A nanobody against a Clostridium DUF3168 protein

The starting design is a 123-residue nanobody that lies across several strands and an adjoining loop of its target, a DUF3168 domain-containing protein from Clostridium. All structures and binding outcomes here come from computation, not measurement.

Target sequence: MDIIELVAESLEPLNLDVIYGWYDKNLNDTHITYLEFDNSEGEFANDEATTEEHYITVDLWTKDSSEVTILKKEIKRLLKLGGFFYQDGADQTEPQTDGSILFHITTRWLYEENL

Starting design: QLQLQESGPGLVKPSETLSLTCTVSGGPVLTIFSLGGWIRQPPGKGLEWIGHISKSGKTYYNPSLENRVTISVDTSKNQFSLKLSSVTAADTAVYYCARMEWDLVLLRTKEVRGQGTLVTVSS

Predicted complex (target, then binder):
Amino acid sequence: MDIIELVAESLEPLNLDVIYGWYDKNLNDTHITYLEFDNSEGEFANDEATTEEHYITVDLWTKDSSEVTILKKEIKRLLKLGGFFYQDGADQTEPQTDGSILFHITTRWLYEENL
Amino acid sequence: QLQLQESGPGLVKPSETLSLTCTVSGGPVLTIFSLGGWIRQPPGKGLEWIGHISKSGKTYYNPSLENRVTISVDTSKNQFSLKLSSVTAADTAVYYCARMEWDLVLLRTKEVRGQGTLVTVSS
């Protein structure tokens, strides 16, 4: 399974830009970035790994405060349906040079891939 | 506190390899809660993520660049580095190294970014 594709496919119903990579906080439109920040071998049988654990961050970027709660909830629902396990998250704000506020909502996920 | 400083040549010839180093001071280069990465901004354009490296040495690259990018870490020098091969004029940009950390206590991300270094690809 390609984790990059799986995240994008899971989030497709949102009809938002979903961008693989380190975030781009200069983008003005509401968008989502995601990246894998680590992976490790999970369960073992006969001294060989049977799973690989993927650690993913999925971040929402928006200037529209009214979207935060709704989109965060939908992101979490869709990723859970895609087989991701929610770990934690953070809601942050980033003041911009033009005086606007960029909302940055981080969610962090585990995906266990069967090998 | 943590500070990041880019170093490397500001002028690179077409087809050669762009090589930059990020030196981290005020703390370890990477922890299990952090990533070291490279981003760039071409003139008049937005930021573009190049790739990043984890404490365990796993690398993740922008697919548009992945066949030309190598990111590595040297913990003994407290540095991580970028090599971008076969450069063209399109690779002219301000290059930033960055370190993102997840704070497990405050449940927040923290980014520290270098001041940036202009790399021009020109004959």

Numbering runs sequentially along each chain, without an antibody scheme. The binder's Leu35, Trp49, His52, Ala98 and Met100 gather around Trp22 in the target loop. CDR2 follows the target strand from Glu36 to Asn39, while CDR3 reaches the stretch from Asp88 to Gln92. Each candidate is made from the parent sequence, meaning the best design so far.

The first candidate combines G36N and E111R. Binder Gly36 only grazes target Trp22, and Glu111 lightly touches target Trp22, Tyr23 and Lys25. Set against the parent sequence, its predicted binding is inferior, and the edits are dropped. No reliable bound arrangement emerges, so contacts cannot show which edit is responsible.

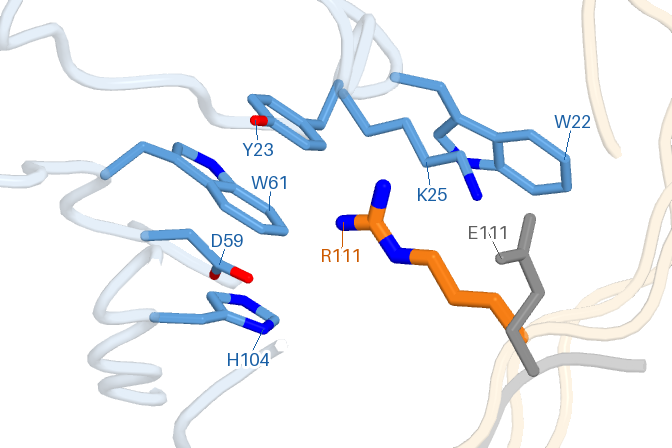
E111R near target Trp22, Tyr23 and Lys25, with the old side chain gray, the new one orange and target residues blue. In every panel, a dashed line is a polar contact in that particular model; the text goes by what most predictions agree on, which may be fewer bonds.

Next come Y60R and M100G. Binder Tyr60 rests on target Glu36 and hydrogen-bonds to Asn39, while Met100 lies against target Trp22 and Tyr23. The pair is expected to lower affinity greatly and is not kept. The binder cannot be placed with confidence, perhaps because it loses both an aromatic ring at the strand and nonpolar bulk at the loop.

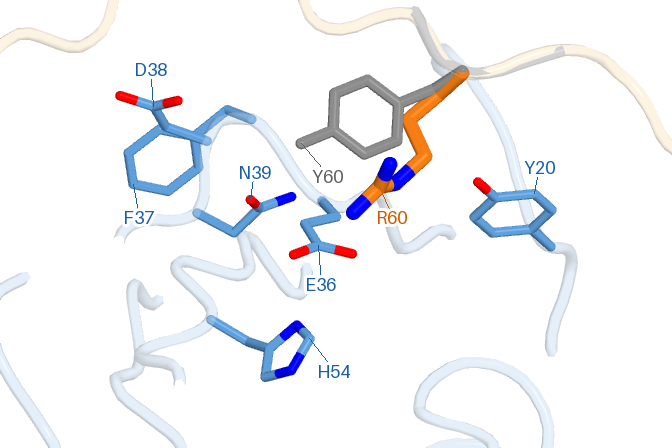
Y60R, laid onto the parent's pose, beside target Glu36 through Asn39.

L35V shortens a binder residue touching target Trp22, Leu35 and Phe37, and S56K replaces a serine hydrogen-bonded to target Asp38. With both in place, the binder is predicted to bind worse, so the parent sequence stands. The new geometry is uncertain. Valine may fall short of the hydrophobic patch, or lysine may be too long for serine's place.

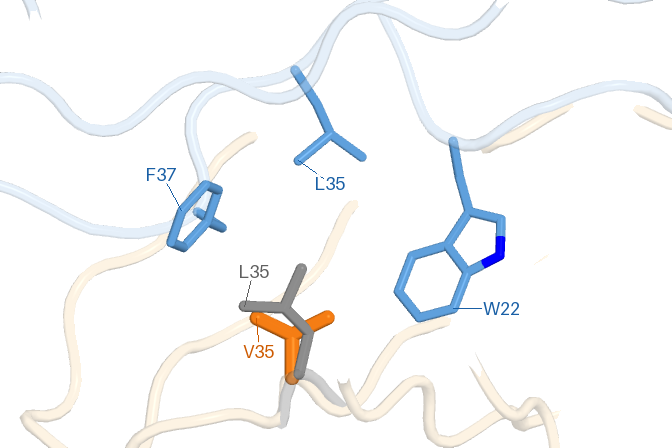
L35V, overlaid on the parent's pose, with target Trp22, Leu35 and Phe37.

G36L adds a side chain where the binder's glycine just brushes target Trp22. In predicted binding, candidate and parent sequence are about the same, and glycine stays. Leucine makes equally marginal contact. The position evidently accepts some bulk without profiting from it.

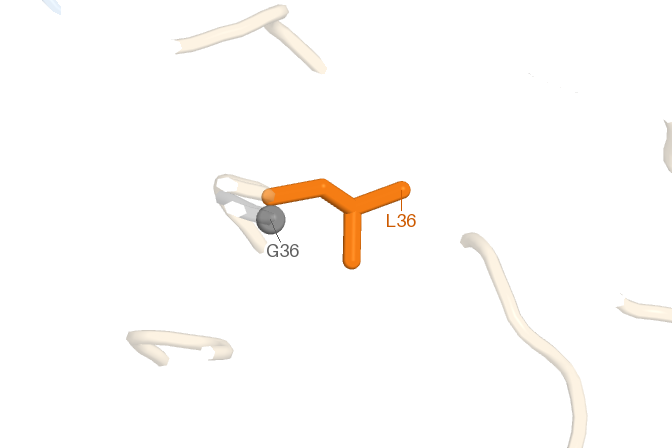
G36L, with no target residue close enough to be drawn.

Y60I removes the binder's ring at target Glu36 and Asn39, while E111L replaces the glutamate skirting target Trp22, Tyr23 and Lys25. These edits are expected to reduce affinity sharply and are set aside. No dependable pose results. Both new side chains lack hydrogen-bonding groups, which may matter beside these partly polar surfaces.

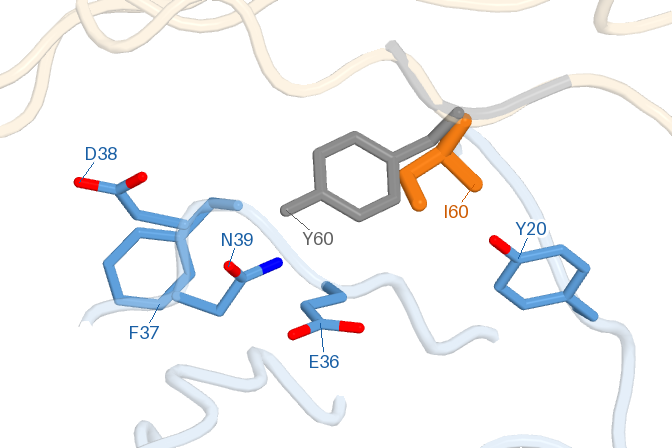
Y60I, laid onto the parent's pose, near target Tyr20, Glu36 and Asn39.

L107I and T109V alter CDR3, where Leu107 grazes target Gly89 and Ala90, and Thr109 hydrogen-bonds to target Gln92 through both backbone and side chain. With these edits, the binder is predicted to bind better and becomes the parent sequence. Ile107 settles against target Ala90. Val109 keeps the backbone bond and trades the other for contact with target His104 and Thr106. Elsewhere, binder Lys58 loses its bond to the side chain of target Asn39, and Trp102 leaves target Asp88. Closer nonpolar packing probably outweighs these losses, though neither edit can be credited alone.

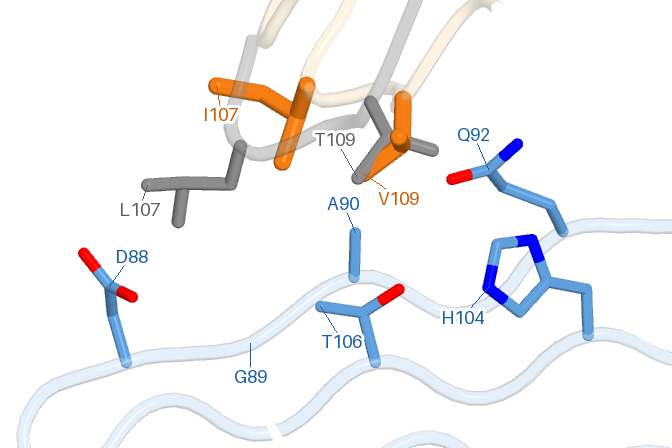
L107I and T109V with target Ala90, Gln92, His104 and Thr106.

L35E and M100W change two binder residues that meet target Trp22, with the leucine also touching target Phe37 and the methionine Tyr23. Compared with the parent sequence, computed binding is far inferior, and neither edit is retained. The complex is poorly defined. A carboxylate among aromatic rings would be costly to bury, and tryptophan may be too bulky for methionine's space.

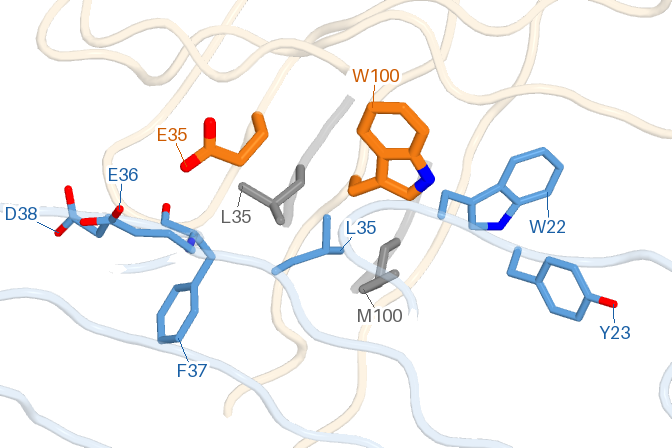
L35E and M100W near target Trp22, Tyr23 and Phe37.

H52D is paired with Y60V. Binder His52 contacts target Trp22 and Leu35 and bonds to the Glu36 backbone. Tyr60 now lies along target Glu36, Phe37 and Asp38, hydrogen-bonding to Asp38 and Asn39. The pair is expected to weaken binding greatly and is discarded. No clear pose is obtained, but disrupted hydrogen bonding along the strand is a reasonable explanation.

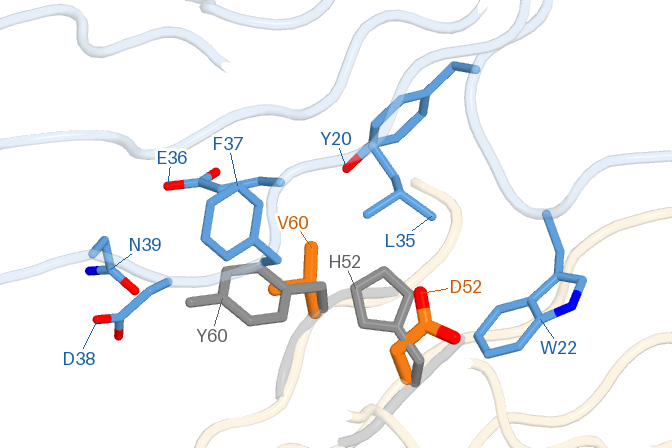
H52D and Y60V, overlaid on the parent's pose, with target Trp22 and Leu35 through Asn39.

G37Q enlarges a binder glycine at the fringe of target Trp22, and Y60T shortens the tyrosine along the target strand. So edited, the binder is predicted to bind far worse, leaving the parent sequence unchanged. Its placement is unresolved. Threonine retains a hydroxyl but probably lacks tyrosine's reach, and glutamine may add crowding.

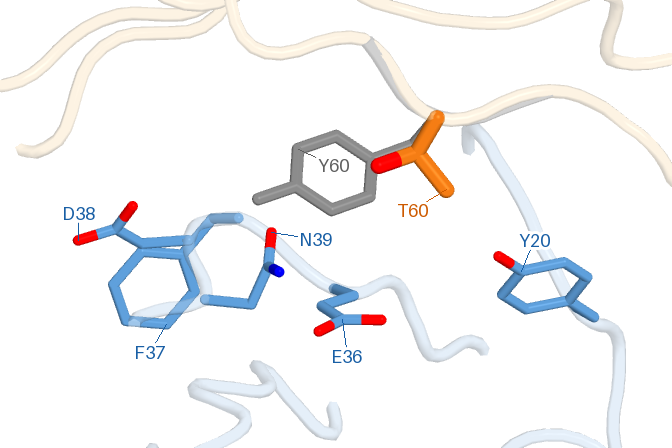
Y60T, laid onto the parent's pose, beside target Glu36 through Asn39.

Y60A trims the same strand-binding tyrosine to a methyl group, while R99K replaces a binder arginine that scarcely meets target Trp22. Against the parent sequence, modelled binding is much poorer, and both edits are dropped. No trustworthy contacts are available. Losing the ring seems the likelier cause, since lysine preserves arginine's charge.

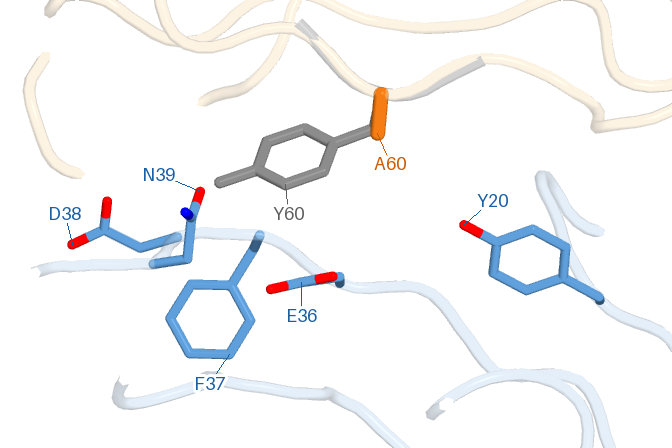
Y60A, overlaid on the parent's pose, near target Glu36, Asp38 and Asn39.

Y60R returns, now with E111S. Binder Tyr60 holds the target strand, and in this parent Glu111 lies against target Trp22 and Tyr23, hydrogen-bonds to Trp22 and forms a salt bridge with Lys25. Affinity is expected to fall steeply, so the candidate is not carried forward. It finds no convincing pose, possibly because strand and loop contacts are disturbed together.

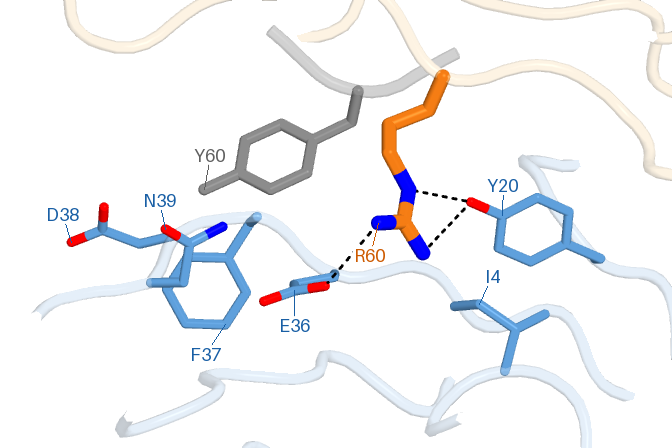
Y60R with target Ile4, Tyr20 and Glu36 through Asn39.

M100V alone changes the binder methionine resting on target Trp22 and Tyr23. With valine there, the binder is predicted to bind far worse, and methionine stays. The bound geometry is uncertain, but here the loss belongs to one edit. Hydrophobicity seems insufficient: a long, flexible side chain may fit against these rings in a way that a short, branched one cannot.

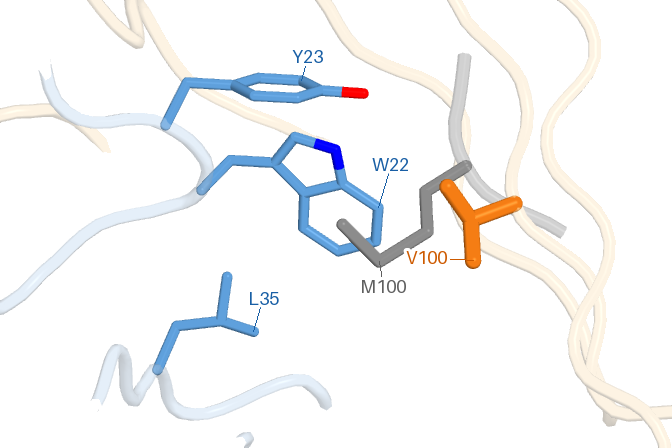
M100V beside target Trp22, Tyr23 and Leu35.

K58Q replaces a binder lysine bonded to the backbone of target Asn39, and L104E changes a leucine with no persistent target contact. Set against the parent sequence, predicted binding is superior, and both edits are kept. Gln58 rests against target Asn39, Glu104 still has no steady partner, and binder Ile107 gains contact with target Asp88, Gly89 and Arg108. CDR3 may be seated better, although the contributions of the edits cannot be separated.

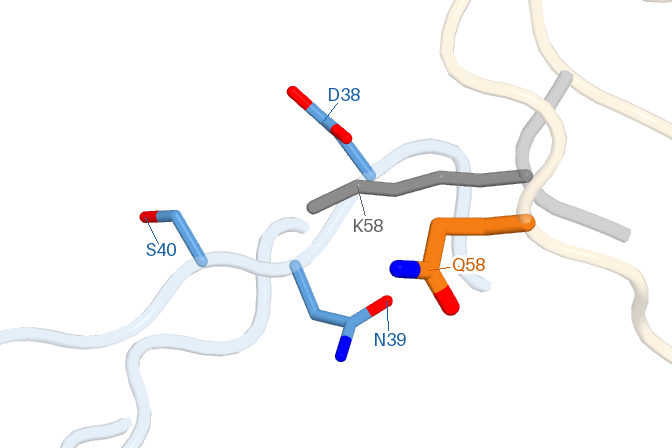
K58Q near target Asp38, Asn39 and Ser40.

R108Q exchanges the binder's Arg108, which lies against target Gln92, for a shorter, neutral residue. The edit is expected to raise affinity greatly and joins the parent sequence. Gln108 keeps the same partner. Binder Tyr60 adds packing against target Asn39, Trp102 moves from target Phe37 and Thr57 to Gly89 and Ala90, and Ile107 releases target Asp88. Removing a large charged group may let CDR3 settle, but the local contact does not explain so large a gain.

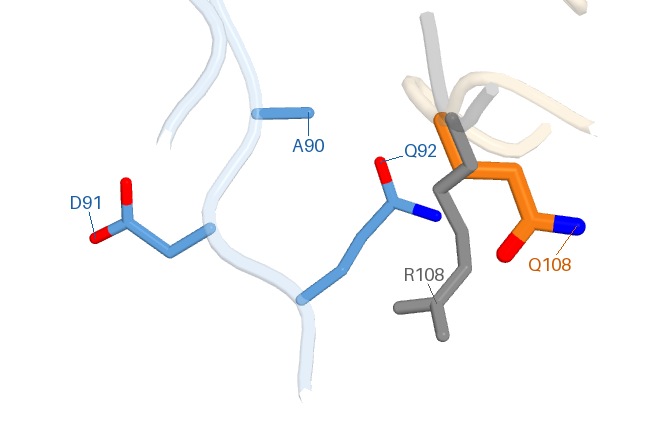
R108Q with target Ala90, Asp91 and Gln92.

H52F and Q58N both alter CDR2. His52 touches target Trp22 and Leu35 and bonds to the Glu36 backbone, while Gln58 now bonds to the backbone of target Asn39. Carrying both edits, the binder is predicted to bind far worse and is set aside. No reliable pose emerges. Phenylalanine cannot reproduce histidine's hydrogen bond, and asparagine may be too short for glutamine's.

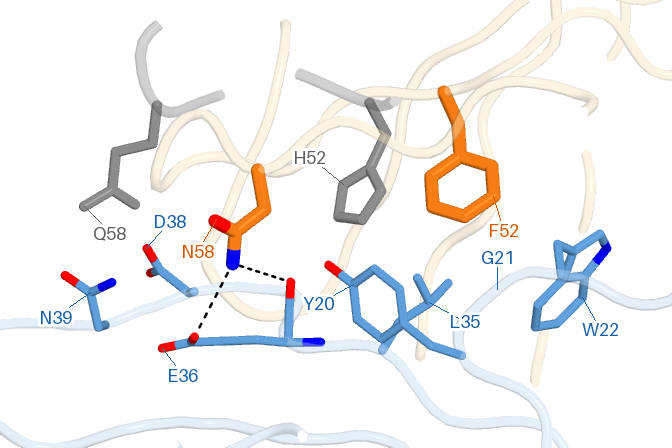
H52F and Q58N near target Trp22, Leu35, Glu36 and Asn39.

Q58R and Y60R replace two binder residues that hydrogen-bond to target Asn39. Beside the parent sequence, computed binding is far inferior, and neither is kept. The binder shifts: Arg58 touches target Asn39, but Arg60 turns to target Ile4 and Tyr20 and forms a salt bridge with Asp2. Binder His52 trades target Leu35 and Glu36 for Tyr20, Ser54 bonds to target Asp38, and binder Leu35 loses target Trp22. The new polar contacts apparently do not repay the loss of the original fit.

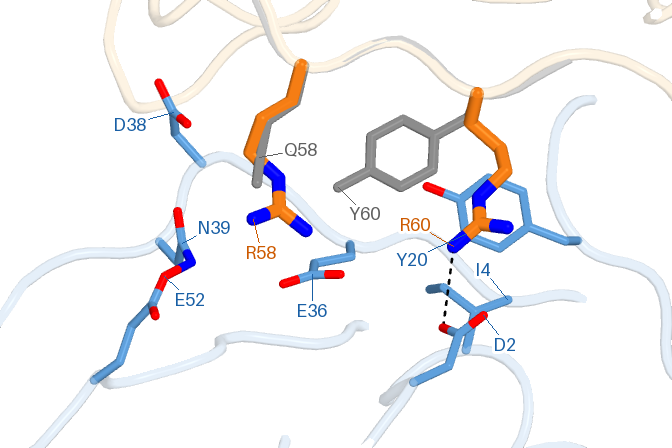
Q58R and Y60R, with the old binder laid onto the new pose, near target Asp2, Ile4, Tyr20 and Asn39.

G37K and R99S change binder residues that only skim target Trp22. Together they are expected to lower affinity severely, and the parent sequence is retained. With no settled pose, contacts offer little explanation. Either position might support the nanobody's own structure beneath the interface.

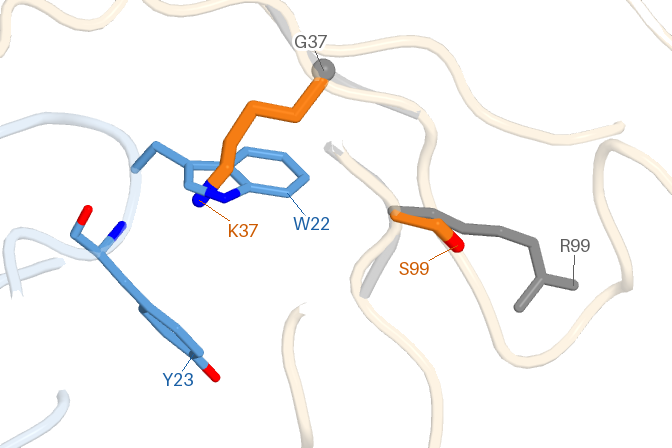
G37K and R99S, laid onto the parent's pose, with target Trp22 and Tyr23.

R99Y replaces the same lightly touching arginine, and E111Y replaces the binder glutamate engaging target Trp22, Tyr23 and Lys25. With both tyrosines, the binder is predicted to bind far worse, and the edits are dropped. Tyr99 remains marginal, while Tyr111 lies against target Trp22 without the hydrogen bond or salt bridge. Binder His52 gains a bond to Trp22, but Ile39, Tyr60 and Met100 lose packing against target Trp22, Asn39 and Tyr23, respectively. Aromatic bulk seems a poor substitute for matched polar contacts.

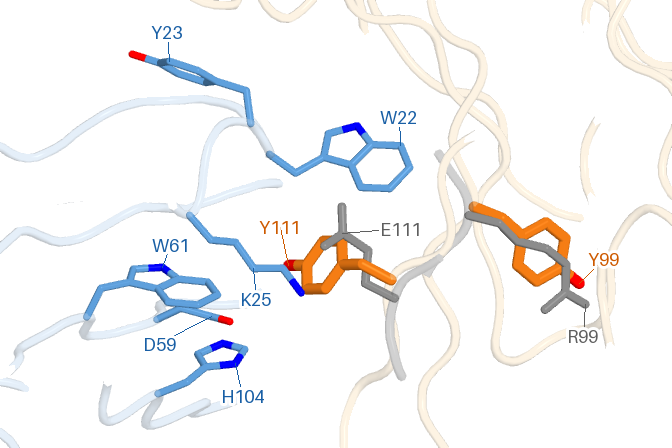
R99Y and E111Y beside target Trp22, Tyr23 and Lys25.

The best design overall carries K58Q, L104E, L107I, R108Q and T109V. It is predicted to bind far better than the start, and its interface is modelled with confidence.

Final sequence: QLQLQESGPGLVKPSETLSLTCTVSGGPVLTIFSLGGWIRQPPGKGLEWIGHISKSGQTYYNPSLENRVTISVDTSKNQFSLKLSSVTAADTAVYYCARMEWDEVLIQVKEVRGQGTLVTVSS

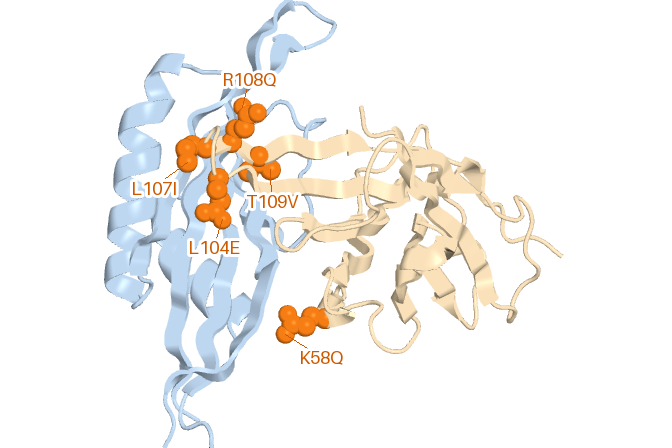
The final complex, with the target pale blue, the binder pale orange and side chains that differ from the start as orange spheres.

The predictions favor a binder that encloses target Trp22 in a largely nonpolar pocket, formed here by Leu35, Ile39, Trp49, His52, Ala98 and Met100. The evidence is most direct for the long, flexible methionine. At the rim, binder Glu111 supplies a carboxylate suited to target Trp22 and Lys25. Along the target strand from Glu36 to Asn39, they favor side chains that can hydrogen-bond to its backbone: the binder's His52, Gln58 and Tyr60. Every candidate lacking that tyrosine fares far worse, though each also carries another edit.

Around target Ala90 and Gln92, the favored CDR3 has an aromatic Trp102, branched nonpolar residues at 107 and 109, and neutral glutamine rather than arginine at 108. The predictions argue against shortening Met100 and, less directly, against putting charge or excess bulk into the pocket, enlarging binder Gly37, or giving up the hydrogen bonds to the target's strand and loop.